# Fitting a minibinder to an iron transport ATP-binding protein

Let's begin with a tryptophan, the only one at our site, sitting on a helix among hydrophobic side chains. It belongs to our target, an iron complex transport system ATP-binding protein. Every structure and binding effect here is computed; none is measured.

Here is the target: MKLDLQNVKAGYGKLTILHDISVNFVPGEVTALIGQNGCGKSTLLKTIMGFLDLQRGSITLDGRDIRSFHRKKLAQLVSYLPQESYCPDYLTLGQLIELSSYARNSLFSGPSDEDRQYFHEVLEIVGLGDKAHLPVNSLSGGQKQRAWLALVLAQKTDMILLDEPVNHLDVKYQYAILKLVRDLSCELKKTIIVVLHDINLATYFADYVVMLKAGKIHAHGRTQEVVTETNLQQVFGIPAELFIHNGHIICQPYPASAQSVHHMEE

And here is our starting minibinder, 82 residues long: MSSGEYFAILLVRITKEDYEELREKAESGSMSKEKVIRMLEMVLDFLLKLRKIFGDPKENPRVHRMLNELIKKTRDLIEELQ

Co-folded model of the target and the binder:
Amino acid sequence: MKLDLQNVKAGYGKLTILHDISVNFVPGEVTALIGQNGCGKSTLLKTIMGFLDLQRGSITLDGRDIRSFHRKKLAQLVSYLPQESYCPDYLTLGQLIELSSYARNSLFSGPSDEDRQYFHEVLEIVGLGDKAHLPVNSLSGGQKQRAWLALVLAQKTDMILLDEPVNHLDVKYQYAILKLVRDLSCELKKTIIVVLHDINLATYFADYVVMLKAGKIHAHGRTQEVVTETNLQQVFGIPAELFIHNGHIICQPYPASAQSVHHMEE
Amino acid sequence: MSSGEYFAILLVRITKEDYEELREKAESGSMSKEKVIRMLEMVLDFLLKLRKIFGDPKENPRVHRMLNELIKKTRDLIEELQ
């Protein structure tokens, strides 16, 4: 499934956040969207999902304007995980996952036996297989994040937009979730856009990177072409050293305290 | 926007499309009034469930407004068809 943005301008009321975004995303691959806080990453995802009006430009899915889709049809094609998690006090995990199938099913037919089996599989994948009867609010912060990821997976869409899906999780869950994300593109050819803060997670899990700066595309393409010392300085304002280890780029920033030892001779 | 607010807005927008389809079928006569009423009652029950789950006006004022508007429209249409 091919997502194309052409000269996209968008924001909040009179405030423009995205100034002139032209980019396409490689079908069936994982693209990491990176940039400083406030540069427009979440705004870009919200604009694609139709929560912000286009001030200018176009967004197409397989050549069709994304705004021409009925909401139900779009929800069958694209799923979205926002940055923040919230859950009502009395909703169980099983009830949450069942609500996810509504876009695929008529309100009037309910979930199939195949859907129920898939819900079980999704909960197993995110490590919550035995917790369907628990209230979502009884789960830890990390379990809640995995519960919302399970909701996104249960929608069975070909395109998935993830806004910081691993933020604030223990390292083991960060790696488990991003491995799952990569497996979805490799095995099921899902097109995935993931907003990440950690440059090393982006370089490890994504073959493509889009760098945003001040509401514009700074660079986009294959990870090794986009993640450079020059681009990191220009976008993030950090000096960094890049290494290649086992085919992956590793980024080591220069913290202020590390520079304090340069007075010593070699 | 929270994951809960996003998901609630998604469900309300999809359900609004279901409501609009049913209204059109009743106006055209392509579906019997009795069947449209039963399906609108299912729409209403679902919307009331969503309001209980997501519709706190202090936490989700946008969702609260969207739900109340669609609930009112759904109740009014059921009454009109009876």
């Amino acid at each position: 499934m091919k997502l194309d943005l052409q000269n996209v301008k968008a924001g909040y009321g009179k405030l423009t956040i995205l100034h002139d975004i032209s980019v396409n995303f490689v079908p069936g691959e994982v693209t990491a969207l990176i940039g400083q806080n406030g540069c427009g990453k979440s705004t870009l995802l919200k604009t694609i999902m139709g929560f912000l009006d286009l001030q200018r430009g176009s967004i197409t899915l397989d050549g069709r304007d994304i705004r021409s889709f009925h909401r139900k049809k779009l929800a069958q094609l694209v799923s979205y995980l926002p940055q923040e998690s919230y859950c009502p006090d009395y909703l169980t995990l099983g009830q949450l996952i069942e609500l996810s199938s509504y876009a695929r099913n008529s309100l009037f037919s309910g979930p199939s036996d195949e859907d129920r089996q898939y819900f079980h599989e999704v909960l197993e994948i995110v490590g919550l297989g035995d917790k369907a009867h628990l209230p979502v609010n009884s789960l830890s912060g990390g379990q809640k994040q995995r519960a919302w990821l399970a909701l996104v997976l249960a929608q069975k869409t070909d395109m998935i937009l993830l806004d910081e899906p691993v933020n604030h999780l223990d390292v083991k869950y960060q790696y488990a979730i991003l491995k799952l994300v990569r497996d979805l593109s490799c095995e099921l050819k899902k097109t995935i856009i993931v907003v990440l803060h950690d440059i090393n997670l982006a370089t490890y899990f994504a073959d493509y990177v889009v760098m945003l700066k001040a509401g514009k595309i700074h660079a986009h393409g294959r990870t090794q072409e986009v993640v450079t010392e020059t681009n990191l300085q220009q976008v993030f304002g950090i000096p960094a050293e890049l290494f290649i280890h086992n085919g992956h780029i590793i980024c080591q920033p220069y913290p202020a305290s590390a520079q304090s030892v340069h007075h010593m001779e070699e | 926007m929270s994951s809960g607010e996003y998901f609630a807005i998604l469900l309300v927008r999809i359900t609004k499309e279901d409501y609009e389809e049913l209204r059109e079928k009743a106006e055209s006569g392509s579906m019997s009034k009795e069947k449209v009423i039963r399906m609108l009652e299912m729409v209403l029950d679902f919307l009331l469930k969503l309001r209980k789950i997501f519709g706190d006006p202090k936490e989700n004022p946008r969702v609260h407004r969207m739900l109340n508007e669609l609930i009112k429209k759904t109740r009014d249409l059921i009454e009109e068809l009876q």

That tryptophan is W148, and the binder's S3 rests against it. Along the binder's first helix, Y6, F7 and L11 meet largely hydrophobic surface, while R13, E17 and D18 face the target's H70, R71 and K72. The second helix covers target L107 and F108, and a binder loop meets the target loop from Y86 to L91. Each trial changes the best design so far, which we'll call the parent sequence.

## Trial 1: R13E

It would seem that R13E leaves predicted affinity for the target higher. The binder's arginine, on the first helix, lies against target F51 and R71, putting like charges together. Glutamate gives up F51 but forms a salt bridge with R71. Turning repulsion into attraction probably explains the gain, even though binder K52 lets go of target Y90. We keep the change.

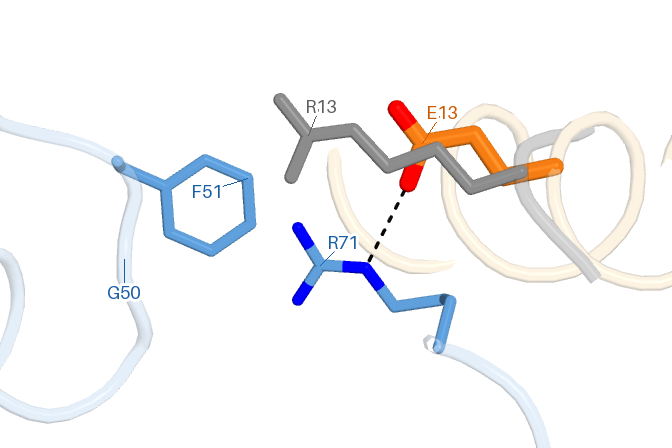
R13E beside target F51 and R71, with the old side chain gray, the new one orange and target residues blue. The close-ups each come from a single predicted structure, whose polar contacts are dashed; a bond that most other predictions lack is treated as absent in the text.

## Trial 2: M39K

Predicted affinity for the M39K variant stays about the same. Both side chains reach from the second helix to target F108, so lysine's carbon stem may stand in for methionine. The parent sequence stands.

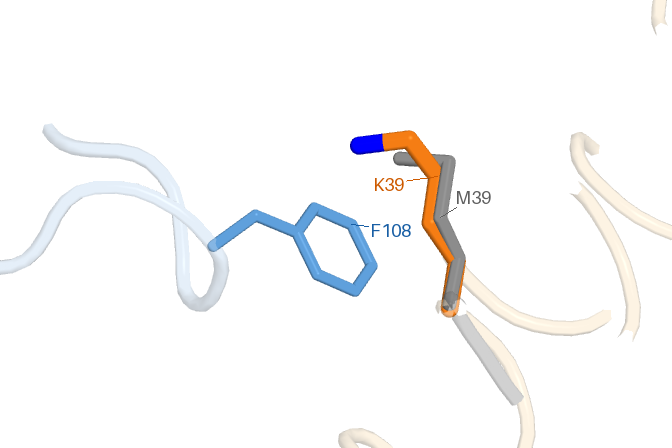
M39K beside target F108.

## Trial 3: F7Y/E13P

Applied to the parent sequence, F7Y/E13P strongly disfavors modelled binding. No reliable bound structure emerges, so we reason from the old contacts. Binder F7 nestles among target L96, L99, W148 and L151, where a hydroxyl could be costly to bury. Proline removes the charge paired with target R71 and may distort the first helix. Either could be responsible, and we keep neither.

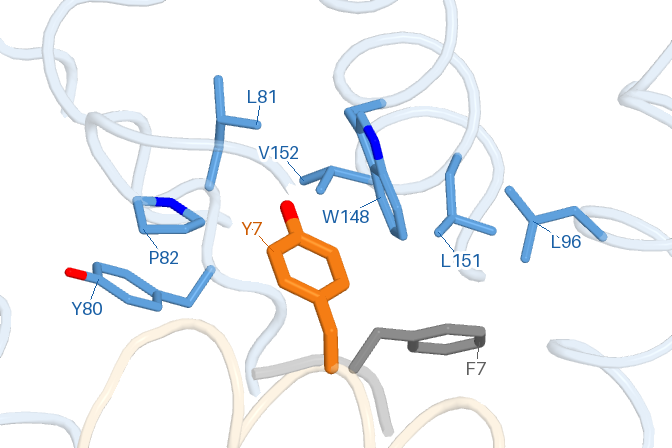
F7Y among target Y80, P82, L96, W148 and L151.

## Trial 4: D18E

D18E seems to leave computed affinity about where it was. On the first helix, the longer acid preserves the salt bridge to target K72 but loses the hydrogen bond to target Y102. Elsewhere, binder I14 gains target R71, and binder L11 loses target L99. We stay with aspartate.

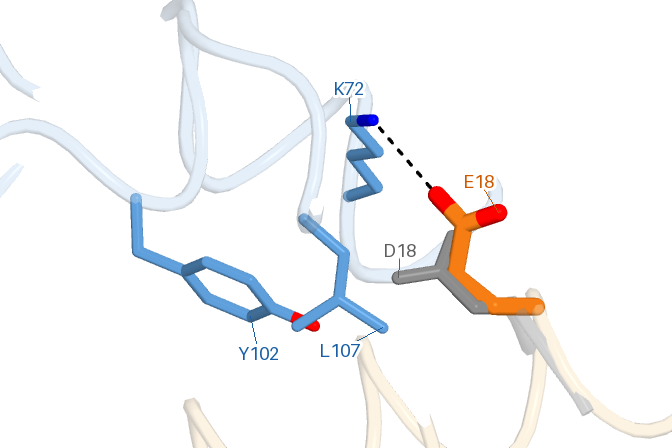
D18E with target K72, Y102 and L107.

## Trial 5: Y6M/L11V

Predicted affinity for Y6M/L11V goes down sharply, and the binder can't be placed with confidence. In the parent sequence, Y6 lies against target F51, Y80 and P82, and L11 against target L99 and Y102. Losing a ring and shortening a leucine plausibly weakens the first helix's packing, though we can't separate the effects. Both changes are dropped.

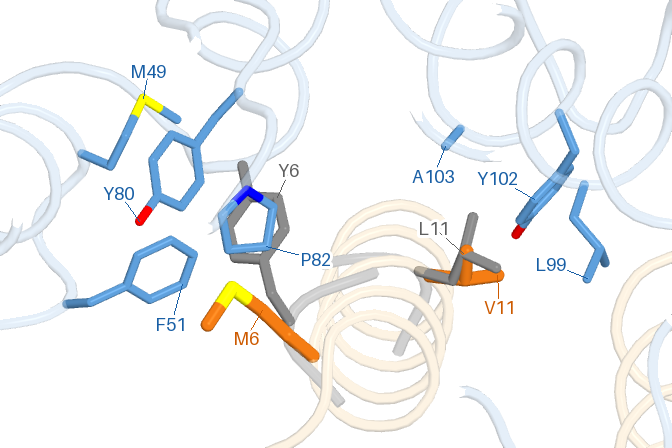
Y6M/L11V with target F51, Y80, P82, L99 and Y102.

## Trial 6: S2V/E13D

Together, S2V/E13D is predicted to disfavor binding. Near the binder's N-terminus, valine trades target E84 for S85 and Y86. Aspartate still pairs with target R71, and binder K52 regains target Y90. These contacts don't explain the loss. The parent sequence stays.

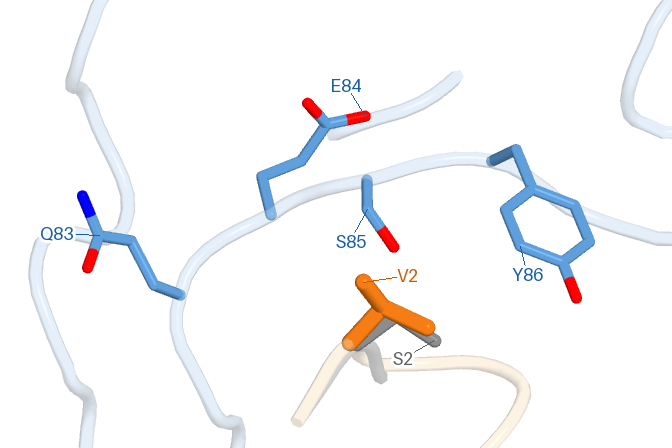
S2V beside target E84, S85 and Y86.

## Trial 7: S2N/I53P

It would seem that S2N/I53P leaves modelled affinity higher. Asparagine keeps target E84 and adds Y86, while proline touches target L91 as isoleucine does. Binder S3 exchanges a hydrogen bond to the backbone of target E84 for bonds to W148 and the Y86 backbone, and binder K52 returns to target Y90. Better polar contacts or a stiffer binder loop could contribute. We carry both changes forward.

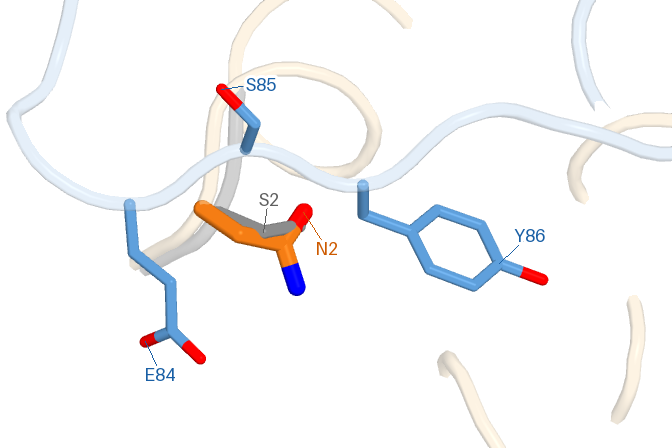
S2N beside target E84, S85 and Y86.

## Trial 8: M39K

On this new parent sequence, predicted affinity for M39K again stays about the same. Lysine, like methionine, leans on target F108, and its charge finds no partner on the target. Methionine remains.

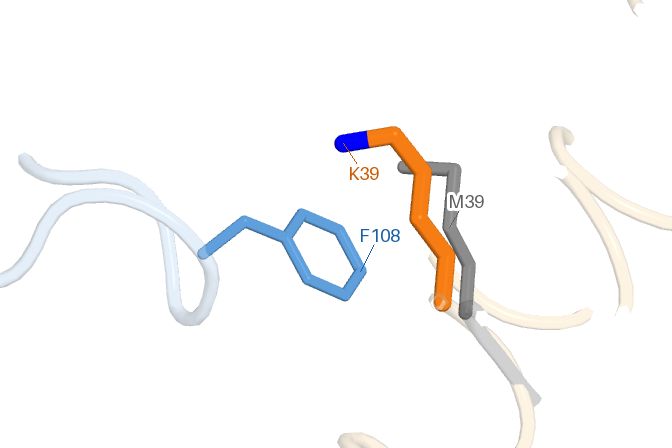
M39K next to target F108.

## Trial 9: M42T

Applied to the parent sequence, M42T is roughly neutral for computed binding. Threonine keeps the second helix's contact with target F108 and adds L107, which binder V43 releases. Perhaps the exchange evens out. We don't adopt it.

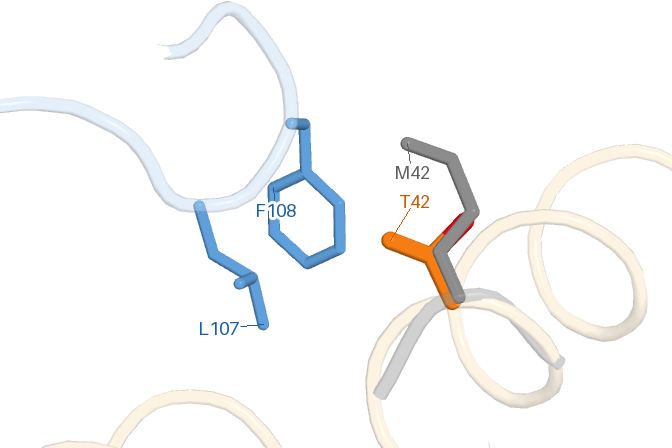
M42T with target L107 and F108.

## Trial 10: F46I

F46I appears to leave predicted affinity lower. From the second helix, phenylalanine spans target L99, Y102 and L107; isoleucine no longer reaches L99. Binder D18 also loses its hydrogen bond to target Y102 and touches L107 instead, while binder V43 loses target F108. The ring's reach probably matters, and we retain it.

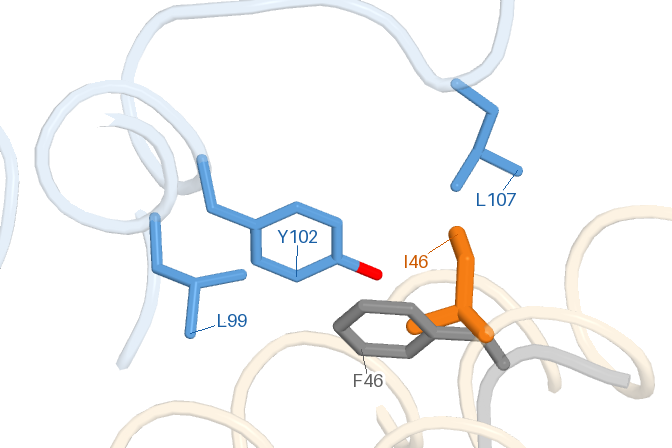
F46I among target L99, Y102 and L107.

## Trial 11: D18Q/F46L

Predicted affinity for D18Q/F46L goes down. Uncharged glutamine loses the salt bridge to target K72 and the hydrogen bond to Y102, settling against target L107. Of phenylalanine's partners, leucine keeps only target Y102. Either loss could matter, and both changes are set aside.

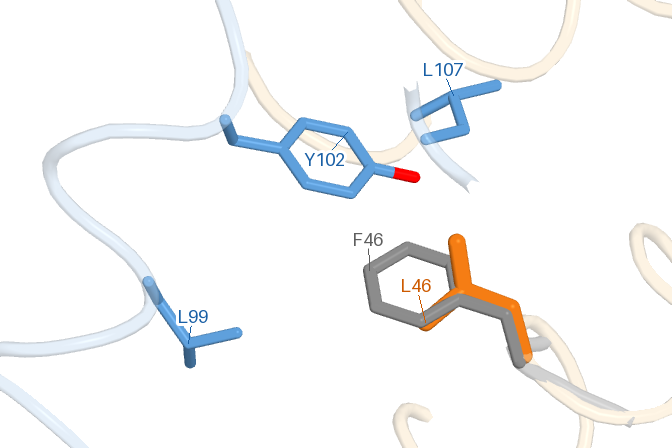
F46L among target L99, Y102 and L107.

## Trial 12: P53E

P53E disfavors binding in the prediction. Where proline simply touches target L91, glutamate adds packing against target Y90 and hydrogen bonds to the backbone of target D89, Y90 and L91. So the added contacts don't explain the result; a looser binder loop, or the cost of stripping water from a charge, might. Proline stays.

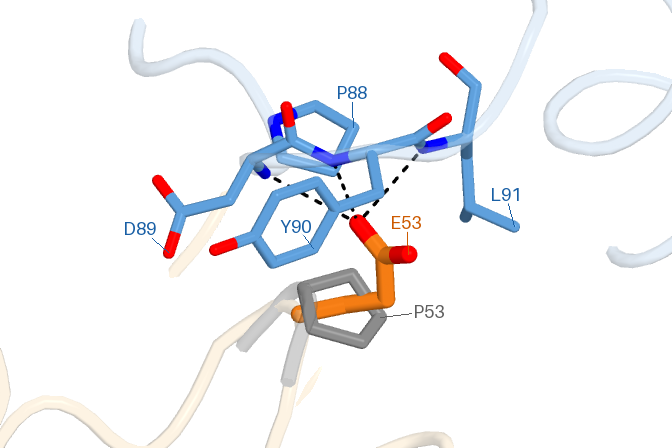
P53E beside target P88, D89, Y90 and L91.

## Trial 13: K35E

It would seem that K35E leaves expected affinity about where it was. Neither residue at this second-helix position makes lasting contact with the target, which is presumably why reversing the charge matters little. We keep lysine.

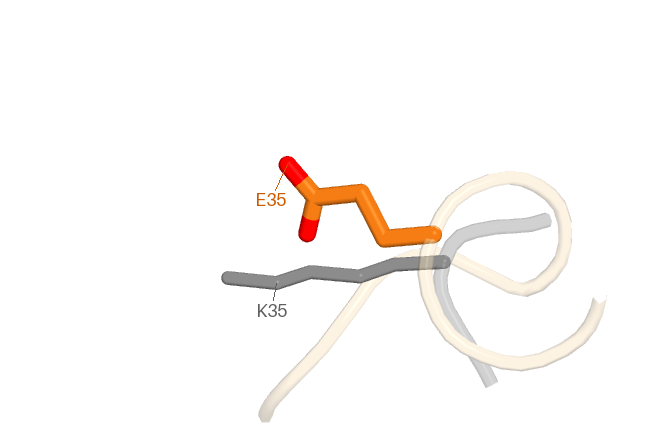
K35E, with no target residue near enough to draw.

## Trial 14: D18E/E59R

Predicted affinity for D18E/E59R goes up. In the binder's loop, E59 only grazes target Y86, whereas arginine lies against it and forms a hydrogen bond. Binder E18 again keeps target K72 and loses Y102. Since D18E alone is about neutral in an earlier parent sequence, we might suspect the arginine, whose flat, charged tip suits aromatic rings, but it isn't tested alone. Both changes go forward.

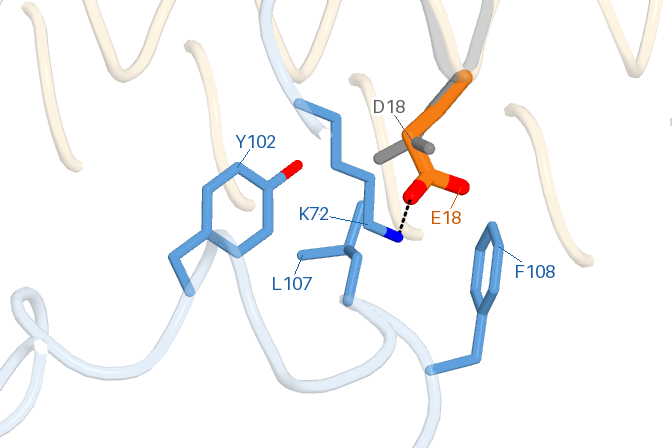
D18E with target K72, Y102, L107 and F108.

## Trial 15: E18D/P53A

Applied to the parent sequence, E18D/P53A disfavors modelled binding. Yet aspartate restores the hydrogen bond to target Y102, and alanine keeps target L91 while gaining a backbone hydrogen bond with D89. The contacts offer no explanation. Losing proline's rigidity would fit both this and P53E, though the pair leaves the cause open. We keep neither.

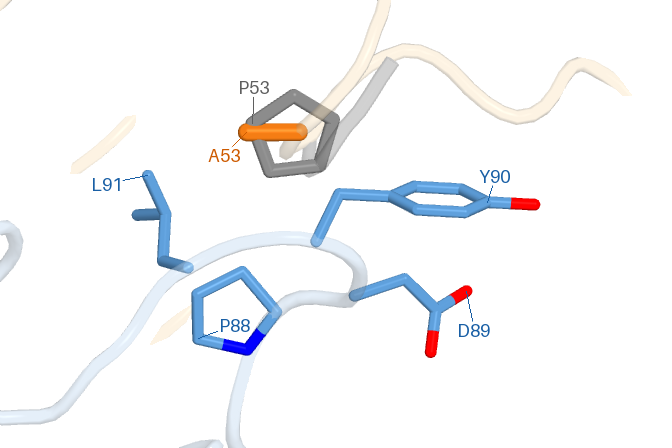
P53A beside target P88, D89, Y90 and L91.

## Trial 16: K52R

K52R seems to leave computed affinity essentially unchanged. Both long, positive side chains reach from the binder's loop to target Y90, apparently doing the same job. Lysine stays.

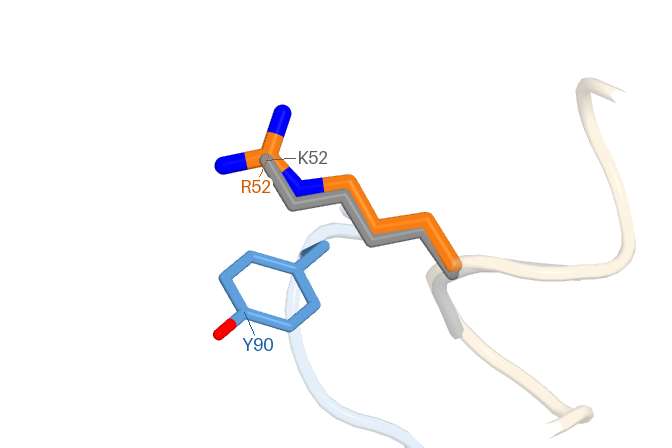
K52R beside target Y90.

## Trial 17: G4A

Predicted affinity for G4A stays about the same. Early in the first helix, glycine makes a backbone hydrogen bond with target Y86; alanine instead presses against target Y86 and W148. The trade may balance out, and we keep glycine.

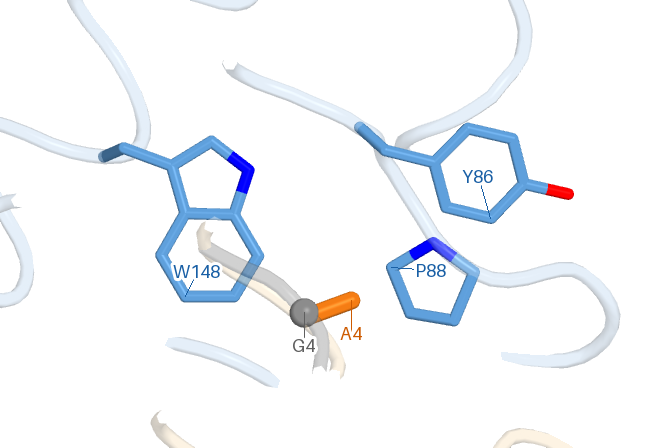
G4A with target Y86, P88 and W148.

## What this target wants

Our best design comes from trial 14. It carries S2N/R13E/D18E/I53P/E59R and is predicted to bind far better than the start, with a confidently modelled interface.

Here is its sequence: MNSGEYFAILLVEITKEEYEELREKAESGSMSKEKVIRMLEMVLDFLLKLRKPFGDPKRNPRVHRMLNELIKKTRDLIEELQ

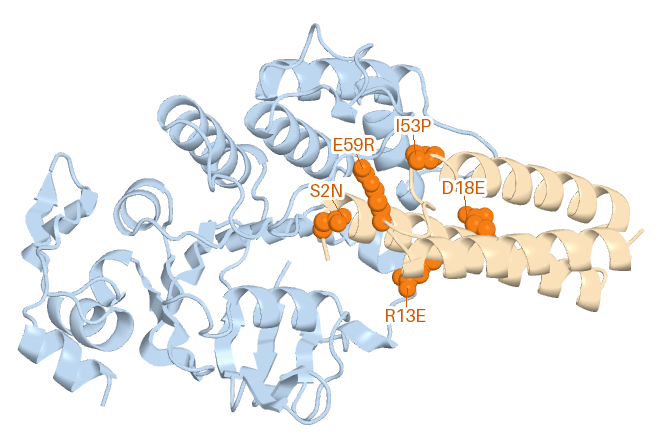
The final complex, with the target pale blue, the binder pale orange and side chains that differ from the start as orange spheres.

The predictions favor a hydrophobic center: binder Y6 against target F51, Y80 and P82, binder F7 beside target W148 and the nearby leucines, and binder L11 and F46 against target L99 and Y102. Alongside it, they favor acids at binder positions 13 and 18, facing target R71 and K72. For the target's E84 to L91 loop, they favor polar N2 and S3, rigid P53 and long, positive R59 on the binder, though the gains there come from paired changes.

Binder positions 4, 35, 39, 42 and 52 tolerate the substitutions tried. The predictions argue against a positive charge facing target R71, a smaller aliphatic residue at binder position 46, and giving up binder P53. Most strongly, they argue against the paired changes that alter the first helix's aromatic residues while also shortening its L11 or introducing a proline.